# Reshaping a minibinder for a tRNA-binding domain

An arginine on a loop, with a long side chain to pack against and a positive charge to pair with, marked this binding site. The target was the tRNA-binding domain of the phenylalanine–tRNA ligase beta subunit from Brucella suis biovar 1, and the binder had 71 residues.

Target: RAAFRAFTIARVLTATRHPDADKLQVLSVDTGDGKPVQVVCGAPNARAGLVGVLGRPGDYVPGLDVTLSVGKIRGVESFGMMCSERELELSDEHNGIIDLAENAPVGTSFA

Starting binder: DEEEEEEEFERKADRVYDLLEELVDEYLPGEVSMNEIMGFLMYTAPMHRDEFLEMSDDEAAEFFLRKFMNR

Predicted structure:
């Protein structure tokens, strides 16, 4: 029940260019509870409407061997990570973040 | 002064981010995502704060590059 239930199916509500990092975007991500989470993302496929897999502070990301915390990069805080398959060790795919079906059950555990 | 040390850490992380991006583009083209670079600077560097601050900017960027090469 524990750590592998941490990752949440979540929808990107908005994606805007990071003001000081050309290859990054600032996402507002809905986990189904009406309290969107701000996430900095470097994936080229991140866009409004994408349903993906969100890790949050305290979650372990095996592909990076880190436990997430509140991060900051170029002045913008990030309260999670939208993960790729490589980051979750599901495959070697790393060109973008996981992109689930539009009807995937936002707010539920990915594991 | 904790606030001044945090600002120093953040400025160093920003500089190392640029250096690491250049090294990855040169030595590991197409093999490292921006999420992975960002993840090391946001999550790995703070976990090893003292070592990160003691390294030069170039040493820190090369340290992270070697971690990508060794995976």
């Amino acid at each position: 029940r524990a750590a592998f239930r941490a990752f949440t199916i979540a929808r990107v509500l908005t994606a805007t260019r990071h003001p000081d990092a050309d290859k990054l975007q600032v996402l507002s991500v809905d986990t189904g509870d009406g309290k969107p989470v701000q996430v900095v993302c470097g994936a080229p496929n991140a866009r409004a409407g994408l349903v993906g897999v969100l890790g949050r502070p305290g979650d372990y990301v095996p592909g990076l061997d880190v436990t997430l915390s509140v991060g900051k990069i170029r002045g913008v805080e990030s309260f999670g990570m939208m993960c790729s398959e490589r980051e979750l060790e599901l495959s070697d795919e790393h060109n973008g973040i996981i992109d689930l079906a539009e009807n995937a059950p936002v707010g539920t555990s990915f594991a | 002064d904790e606030e001044e040390e945090e600002e120093e850490f953040e400025r160093k992380a920003d500089r190392v981010y640029d250096l690491l991006e250049e090294l990855v583009d040169e030595y590991l083209p197409g093999e490292v995502s921006m999420n992975e670079i960002m993840g090391f600077l946001m999550y790995t560097a703070p976990m090893h704060r003292d070592e990160f601050l003691e390294m030069s900017d170039d040493e820190a960027a090369e340290f992270f590059l070697r971690k990508f090469m060794n995976r």

Nothing was measured in a lab: all structures and outcomes were computed predictions.

On the binder's first helix, Asp14 and Asp18 paired with that arginine, target Arg74, while Glu10 and Glu21 met target Lys72 and Lys23. The second helix laid Met38, Met42 and Tyr43 across a largely hydrophobic surface that included target Leu24, Leu68 and Ile73. Each variant was built on the best design so far, and its mutations were kept only if it improved on that design.

## 1. E31L + M38L + Y43S

In a word, the prediction for E31L + M38L + Y43S was worse. Binder Leu38 lost methionine's contacts with target Leu24 and Cys41, and Ser43 kept only target Val66 among tyrosine's partners. The binder's loop residue 31 still formed its backbone hydrogen bond to target Arg86.

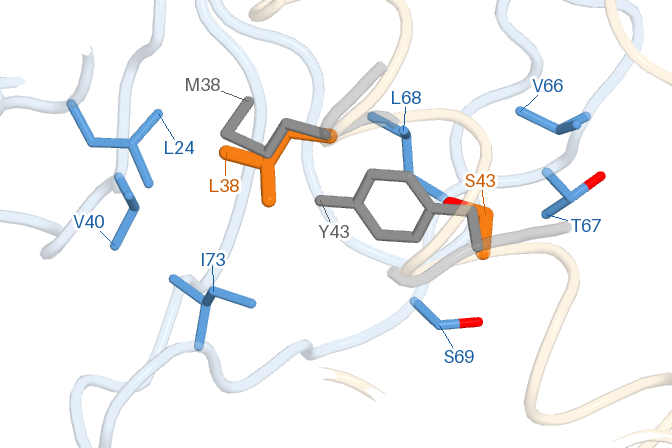
Y43S and M38L near target Leu24, Val66, Leu68 and Ile73, with old side chains gray, new ones orange and target residues blue. In every panel, a dashed line is a polar contact in that particular model; only those that persist from model to model count as bonds in the text.

## 2. M38L + Y43S

As for M38L + Y43S, predicted binding was looser than at the start. Both positions shed the same contacts as before, so the setback did not require E31L. Thinner hydrophobic packing was the likely cause, though neither mutation was isolated.

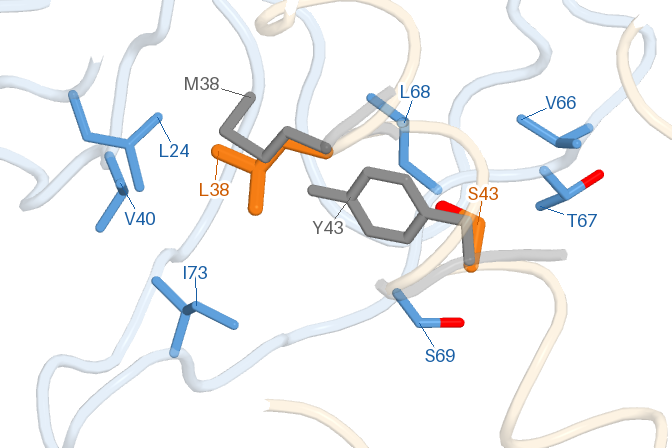
Y43S and M38L beside target Leu24, Val40, Val66 and Leu68.

## 3. D14Q + D18Q

Carrying D14Q + D18Q, the binder was predicted to attach far less firmly. Both salt bridges to target Arg74 disappeared, along with the hydrogen bonds from binder Asp14. Glutamine is polar but uncharged, which probably made it a poor partner for arginine.

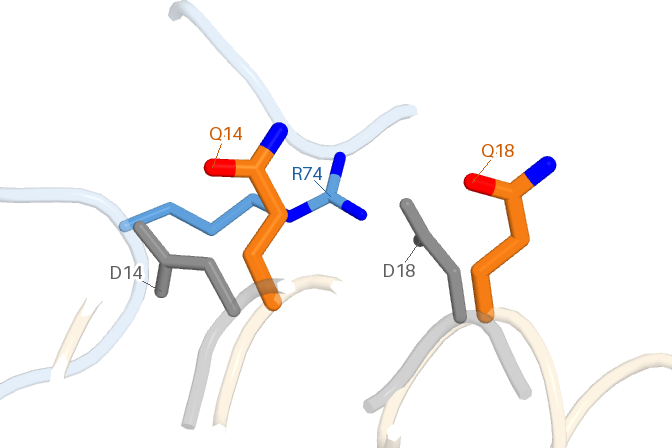
D14Q and D18Q beside target Arg74.

## 4. E21Y + S33W + M38F

The computed verdict on E21Y + S33W + M38F was far worse. Binder Trp33 gained packing around target His94, but Tyr21 traded a salt bridge to target Lys23 for a hydrogen bond. Binder Phe38 lost target Leu24 and Cys41, and nearby Met42 also lost packing. New contacts in the loop apparently could not offset those losses.

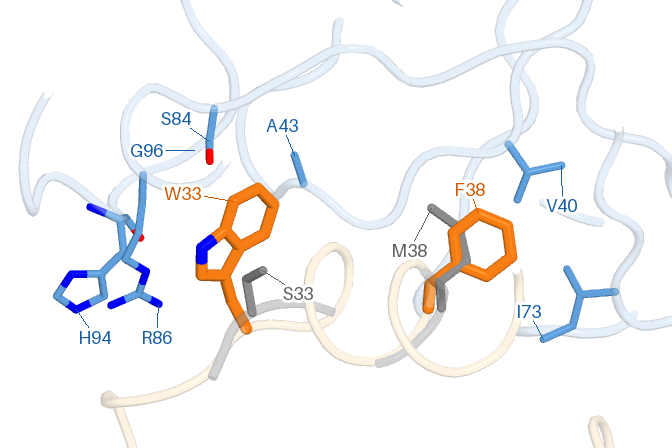
S33W and M38F among target Val40, Ala43, Ile73 and His94.

## 5. D14Q + E36Y

With D14Q + E36Y, modelled binding was much looser. The mutations removed the acids that had paired with target Arg74 and Arg86. The binder could not be placed reliably, so its new contacts were unknown.

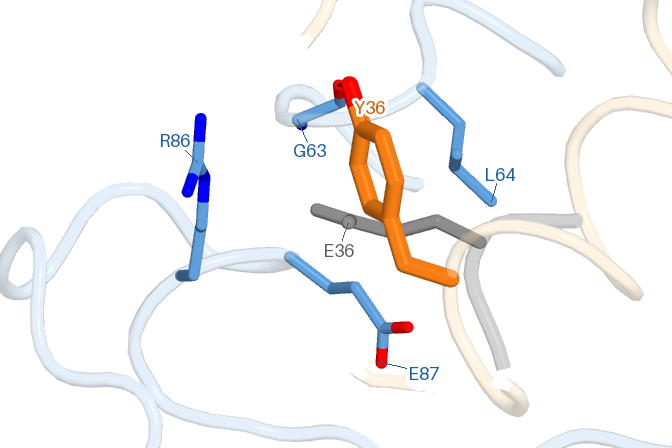
E36Y with target Leu64, Arg86 and Glu87.

## 6. M34E + G39N + F40V

Bearing M34E + G39N + F40V, the binder was expected to hold more firmly, and it became the best design so far. Where glycine had offered no side chain, binder Asn39 lay against target Leu64 and Met81 and hydrogen-bonded to Glu87. Binder Glu34 kept only target Lys23, a suitable neighbor for an acid, while binder Val40 drew back from target Leu64. Filling the space at 39 may have helped, but all three mutations arrived together.

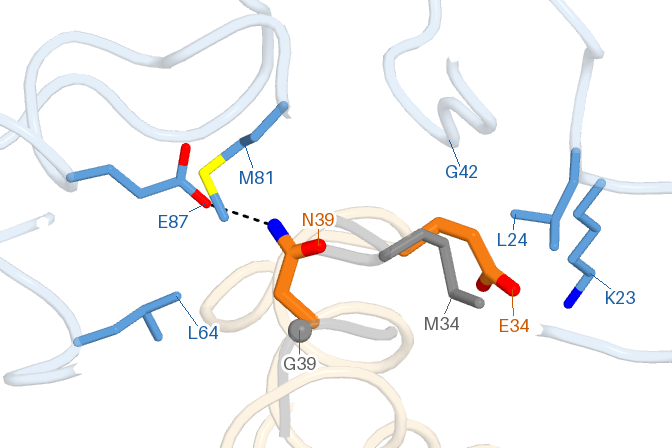
M34E and G39N near target Lys23, Leu64, Met81 and Glu87.

## 7. D14Y + E34D + Y43T

In short, D14Y + E34D + Y43T was predicted to be far worse. The replaced side chains had engaged target Arg74, Lys23, Leu68 and Met81. No trustworthy arrangement of the complex emerged, leaving no new contacts to interpret.

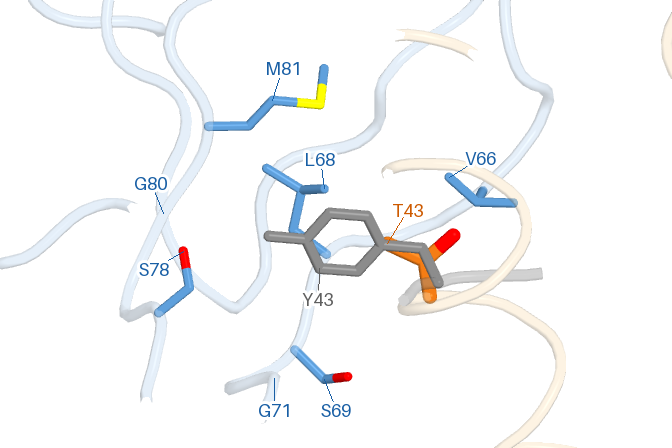
Y43T with target Leu68, Gly80 and Met81.

## 8. D18V + N35L

For D18V + N35L, the prediction was looser binding. Binder Val18 gave up the salt bridge to target Arg74. Binder Leu35 touched more of the target than asparagine had, but could not hydrogen-bond to the backbone of target Gly42. Extra packing seemed a poor exchange for these polar links.

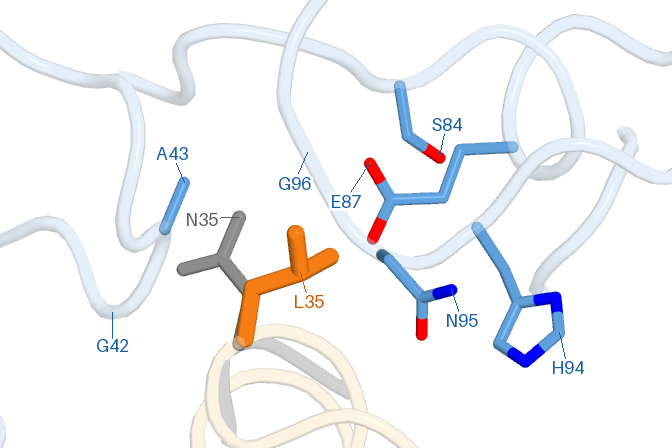
N35L among target Gly42, Ala43, Ser84 and Gly96.

## 9. E31Q + R71E

Carrying E31Q + R71E, the binder was modelled as attaching less firmly. Replacing binder Arg71 removed a like charge near target Arg86, but also the packing against it, while binder Gln31 gained a backbone hydrogen bond to that residue. These contacts did not clearly explain the decline.

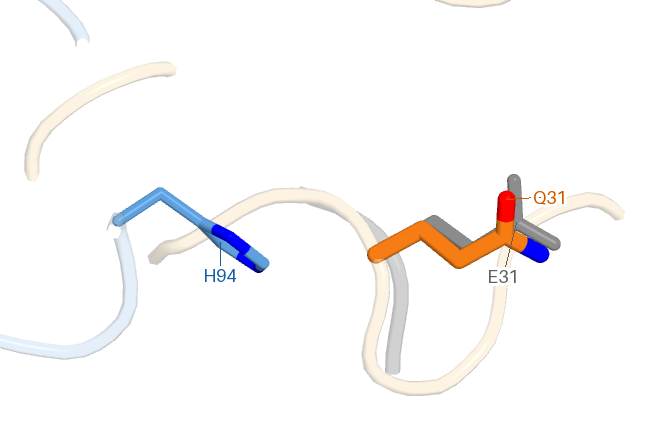
E31Q beside target His94.

## 10. E31R + P46E

One word covered the forecast for E31R + P46E: worse. Binder Arg31 gained a backbone hydrogen bond to target Arg86, and Glu46 grazed target Ser69, where proline had made no lasting contact. Binder Asp14 lost its backbone bond to target Arg74, but the cause remained unclear.

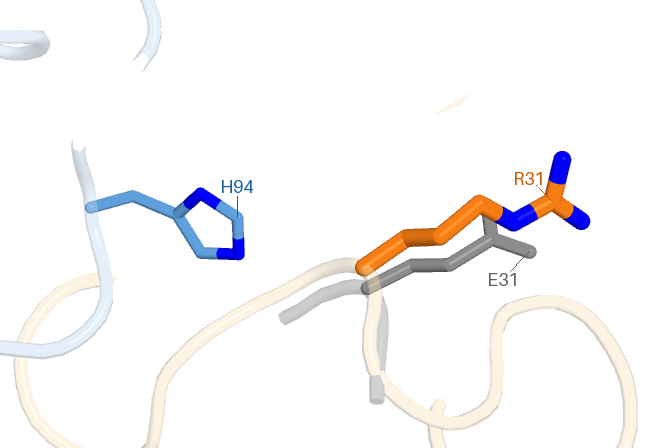
E31R beside target His94.

## 11. Y17R + M38G + M47G

As for Y17R + M38G + M47G, computed binding was far looser. The glycines abandoned target Leu24, Val40, Cys41, Ile73 and Val66, and binder Arg17 scarcely reached target Ile73, where tyrosine had rested. Glycine also tends to destabilize helices, which may have compounded the lost packing.

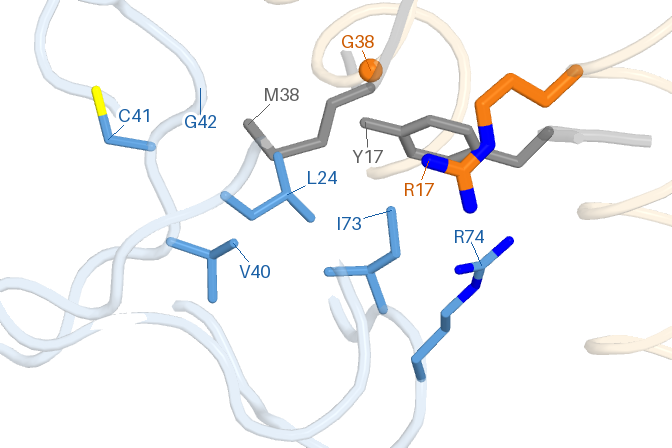
M38G and Y17R near target Leu24, Val40, Ile73 and Arg74.

## 12. M38V + T44G

With M38V + T44G, the binder was predicted to attach more firmly, making it the best design so far. Binder Val38 let go of target Val40 and Cys41 but held both Leu24 and Ile73. Leucine, phenylalanine and glycine had all lost target Leu24, suggesting that this contact mattered more than bulk. Binder position 44 only skimmed target Val66 before and after, though its contribution could not be excluded.

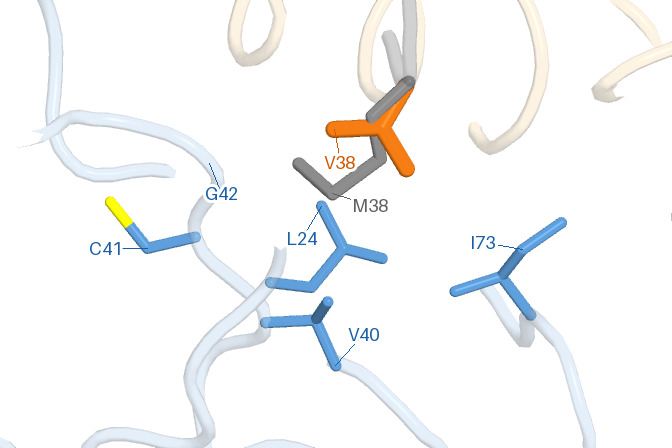
M38V among target Leu24, Val40, Cys41 and Ile73.

## 13. D14E + E36W + N39W

Summed up, the prediction for D14E + E36W + N39W was far worse. Binder Glu14 kept the charge but lost the hydrogen bond to the backbone of target Arg74, hinting that length mattered too. Binder Trp36 forfeited the salt bridge to target Arg86, and Trp39's added reach to target Leu64 and Gly80 did not rescue the variant.

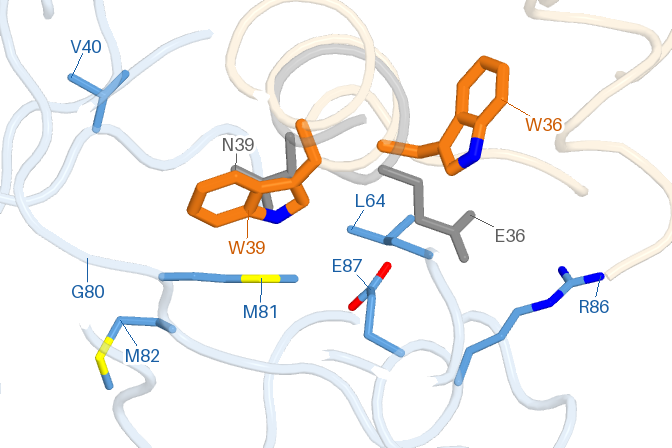
N39W and E36W near target Leu64, Met81, Arg86 and Glu87.

## 14. A13I + P46A

For A13I + P46A, modelled binding was tighter, and this became the best design so far. Binder Ile13 brushed target Lys72 as well as Ile73, while position 46 stayed at the fringe of target Ser69. Elsewhere, binder Val40 settled against target Leu64. Direct contacts explained little; replacing proline may have steadied the second helix.

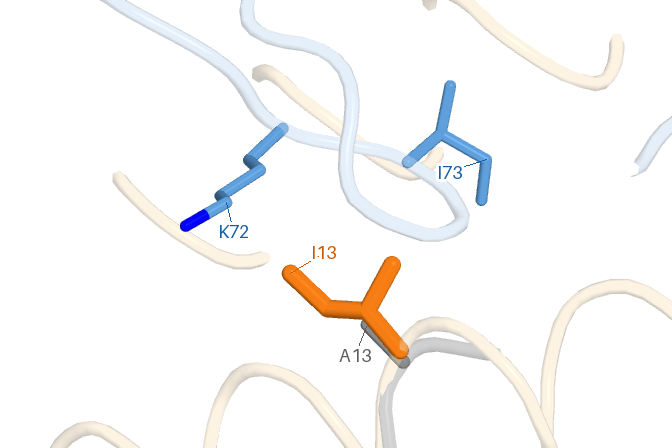
A13I beside target Lys72 and Ile73.

## 15. E10V + D14M + Y43F

Bearing E10V + D14M + Y43F, the binder was expected to hold much less firmly. Binder Val10 lost the salt bridge to target Lys72, and Met14 the hydrogen bond to target Arg74. Binder Phe43 still packed against the target but, lacking a hydroxyl, dropped the bonds to target Ser78 and Gly80. Hydrophobic contact apparently could not replace these polar links.

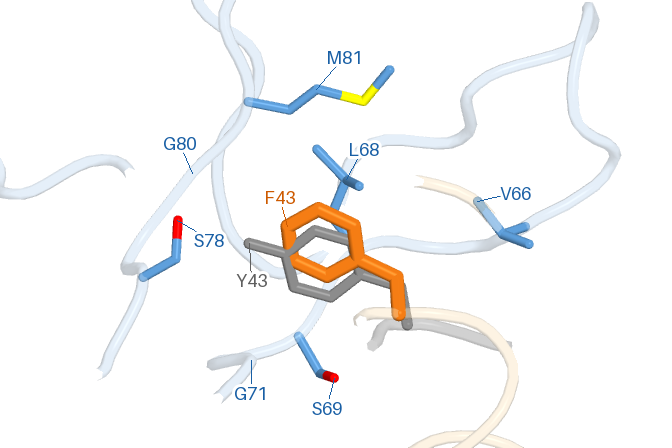
Y43F among target Leu68, Ser69, Ser78 and Gly80.

## 16. N35D + M42I + Y43R

In a word, the computed effect of N35D + M42I + Y43R was neutral, so these mutations were not kept. Binder Arg43 preserved much of tyrosine's packing and its hydrogen bonds to target Ser78 and Gly80, adding one to Ser69. That may have balanced binder Ile42 retaining only target Gly71, and Asp35 losing its bond to target Met82 while sitting near the like-charged target Glu87.

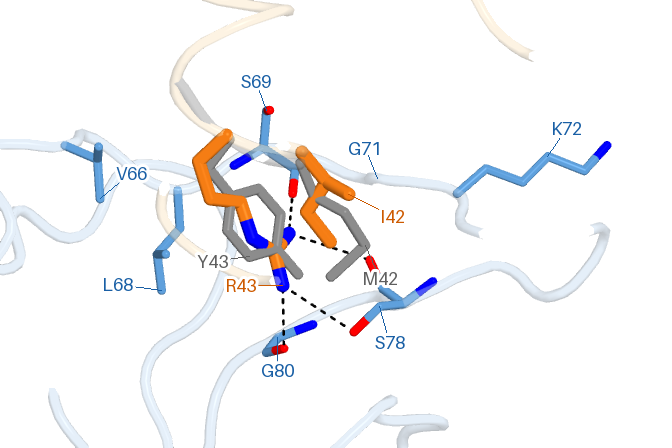
Y43R and M42I near target Ser69, Gly71, Ser78 and Gly80.

## 17. I13W + E31S

As for I13W + E31S, predicted binding was much looser. Binder Ser31 kept the backbone bond to target Arg86. Binder Trp13 now pressed on target Ile73, but Tyr17 lost target Leu24 and Ile73, and Asp14 swapped its hydrogen bond to target Arg74 for a salt bridge. The large ring may have displaced its neighbors.

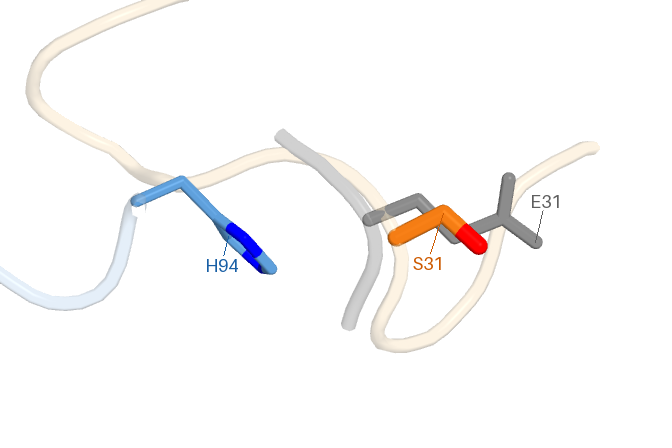
E31S beside target His94.

## 18. Y17E + E36D

Carrying Y17E + E36D, the binder was predicted to attach far less firmly. Binder Glu17 exchanged packing against target Leu24, Ile73 and Arg74 for a salt bridge to Lys23. The shorter binder Asp36 still paired with target Arg86 but left Leu64 and Glu87. The whole binder shifted, suggesting that charge pairing alone could not keep it seated.

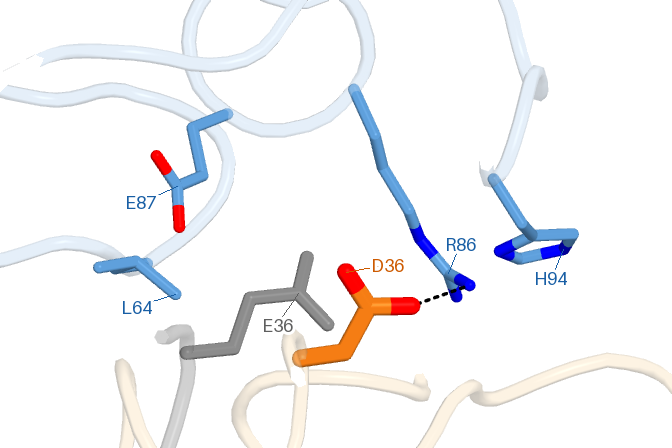
E36D near target Leu64, Arg86 and Glu87.

## What this target wants from a binder

Variant 14 was the overall best, carrying A13I + M34E + M38V + G39N + F40V + T44G + P46A. It was predicted to bind far better than the start, with a confidently modelled interface.

Final binder: DEEEEEEEFERKIDRVYDLLEELVDEYLPGEVSENEIVNVLMYGAAMHRDEFLEMSDDEAAEFFLRKFMNR

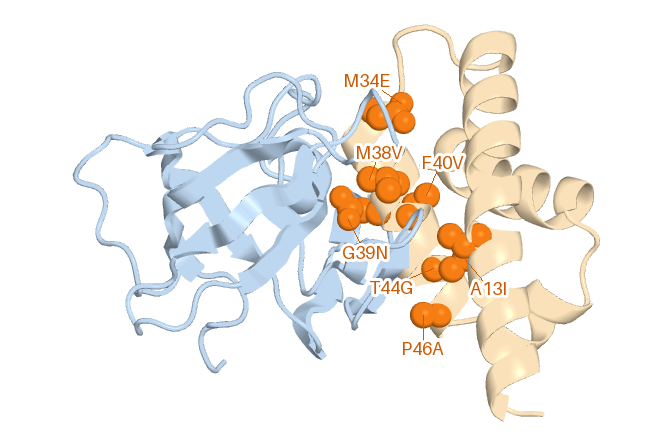
The final complex, with the target pale blue, the binder pale orange and side chains that differ from the start as orange spheres.

Because mutations came in groups, preferences at single positions were inferences. On the binder's first helix, the predictions favored Glu10, Asp14 and Asp18 facing target Lys72 and Arg74, with aromatic Tyr17 against target Leu24 and Ile73. Every variant that replaced binder Asp14 fared far worse.

On the second helix, they favored a compact hydrophobic residue at 38 that reached both target Leu24 and Ile73. Polar binder residues flanked it: Asn35 bonded to the target's backbone, Glu36 paired with target Arg86, and Asn39 lay against target Met81. Binder position 43 suited a long side chain able to both pack and donate hydrogen bonds, such as tyrosine or perhaps arginine.

The predictions argued against neutralizing the acids facing target Arg74, crowding binder position 13, shrinking 43, or trading hydrogen bonds and salt bridges for hydrophobic bulk.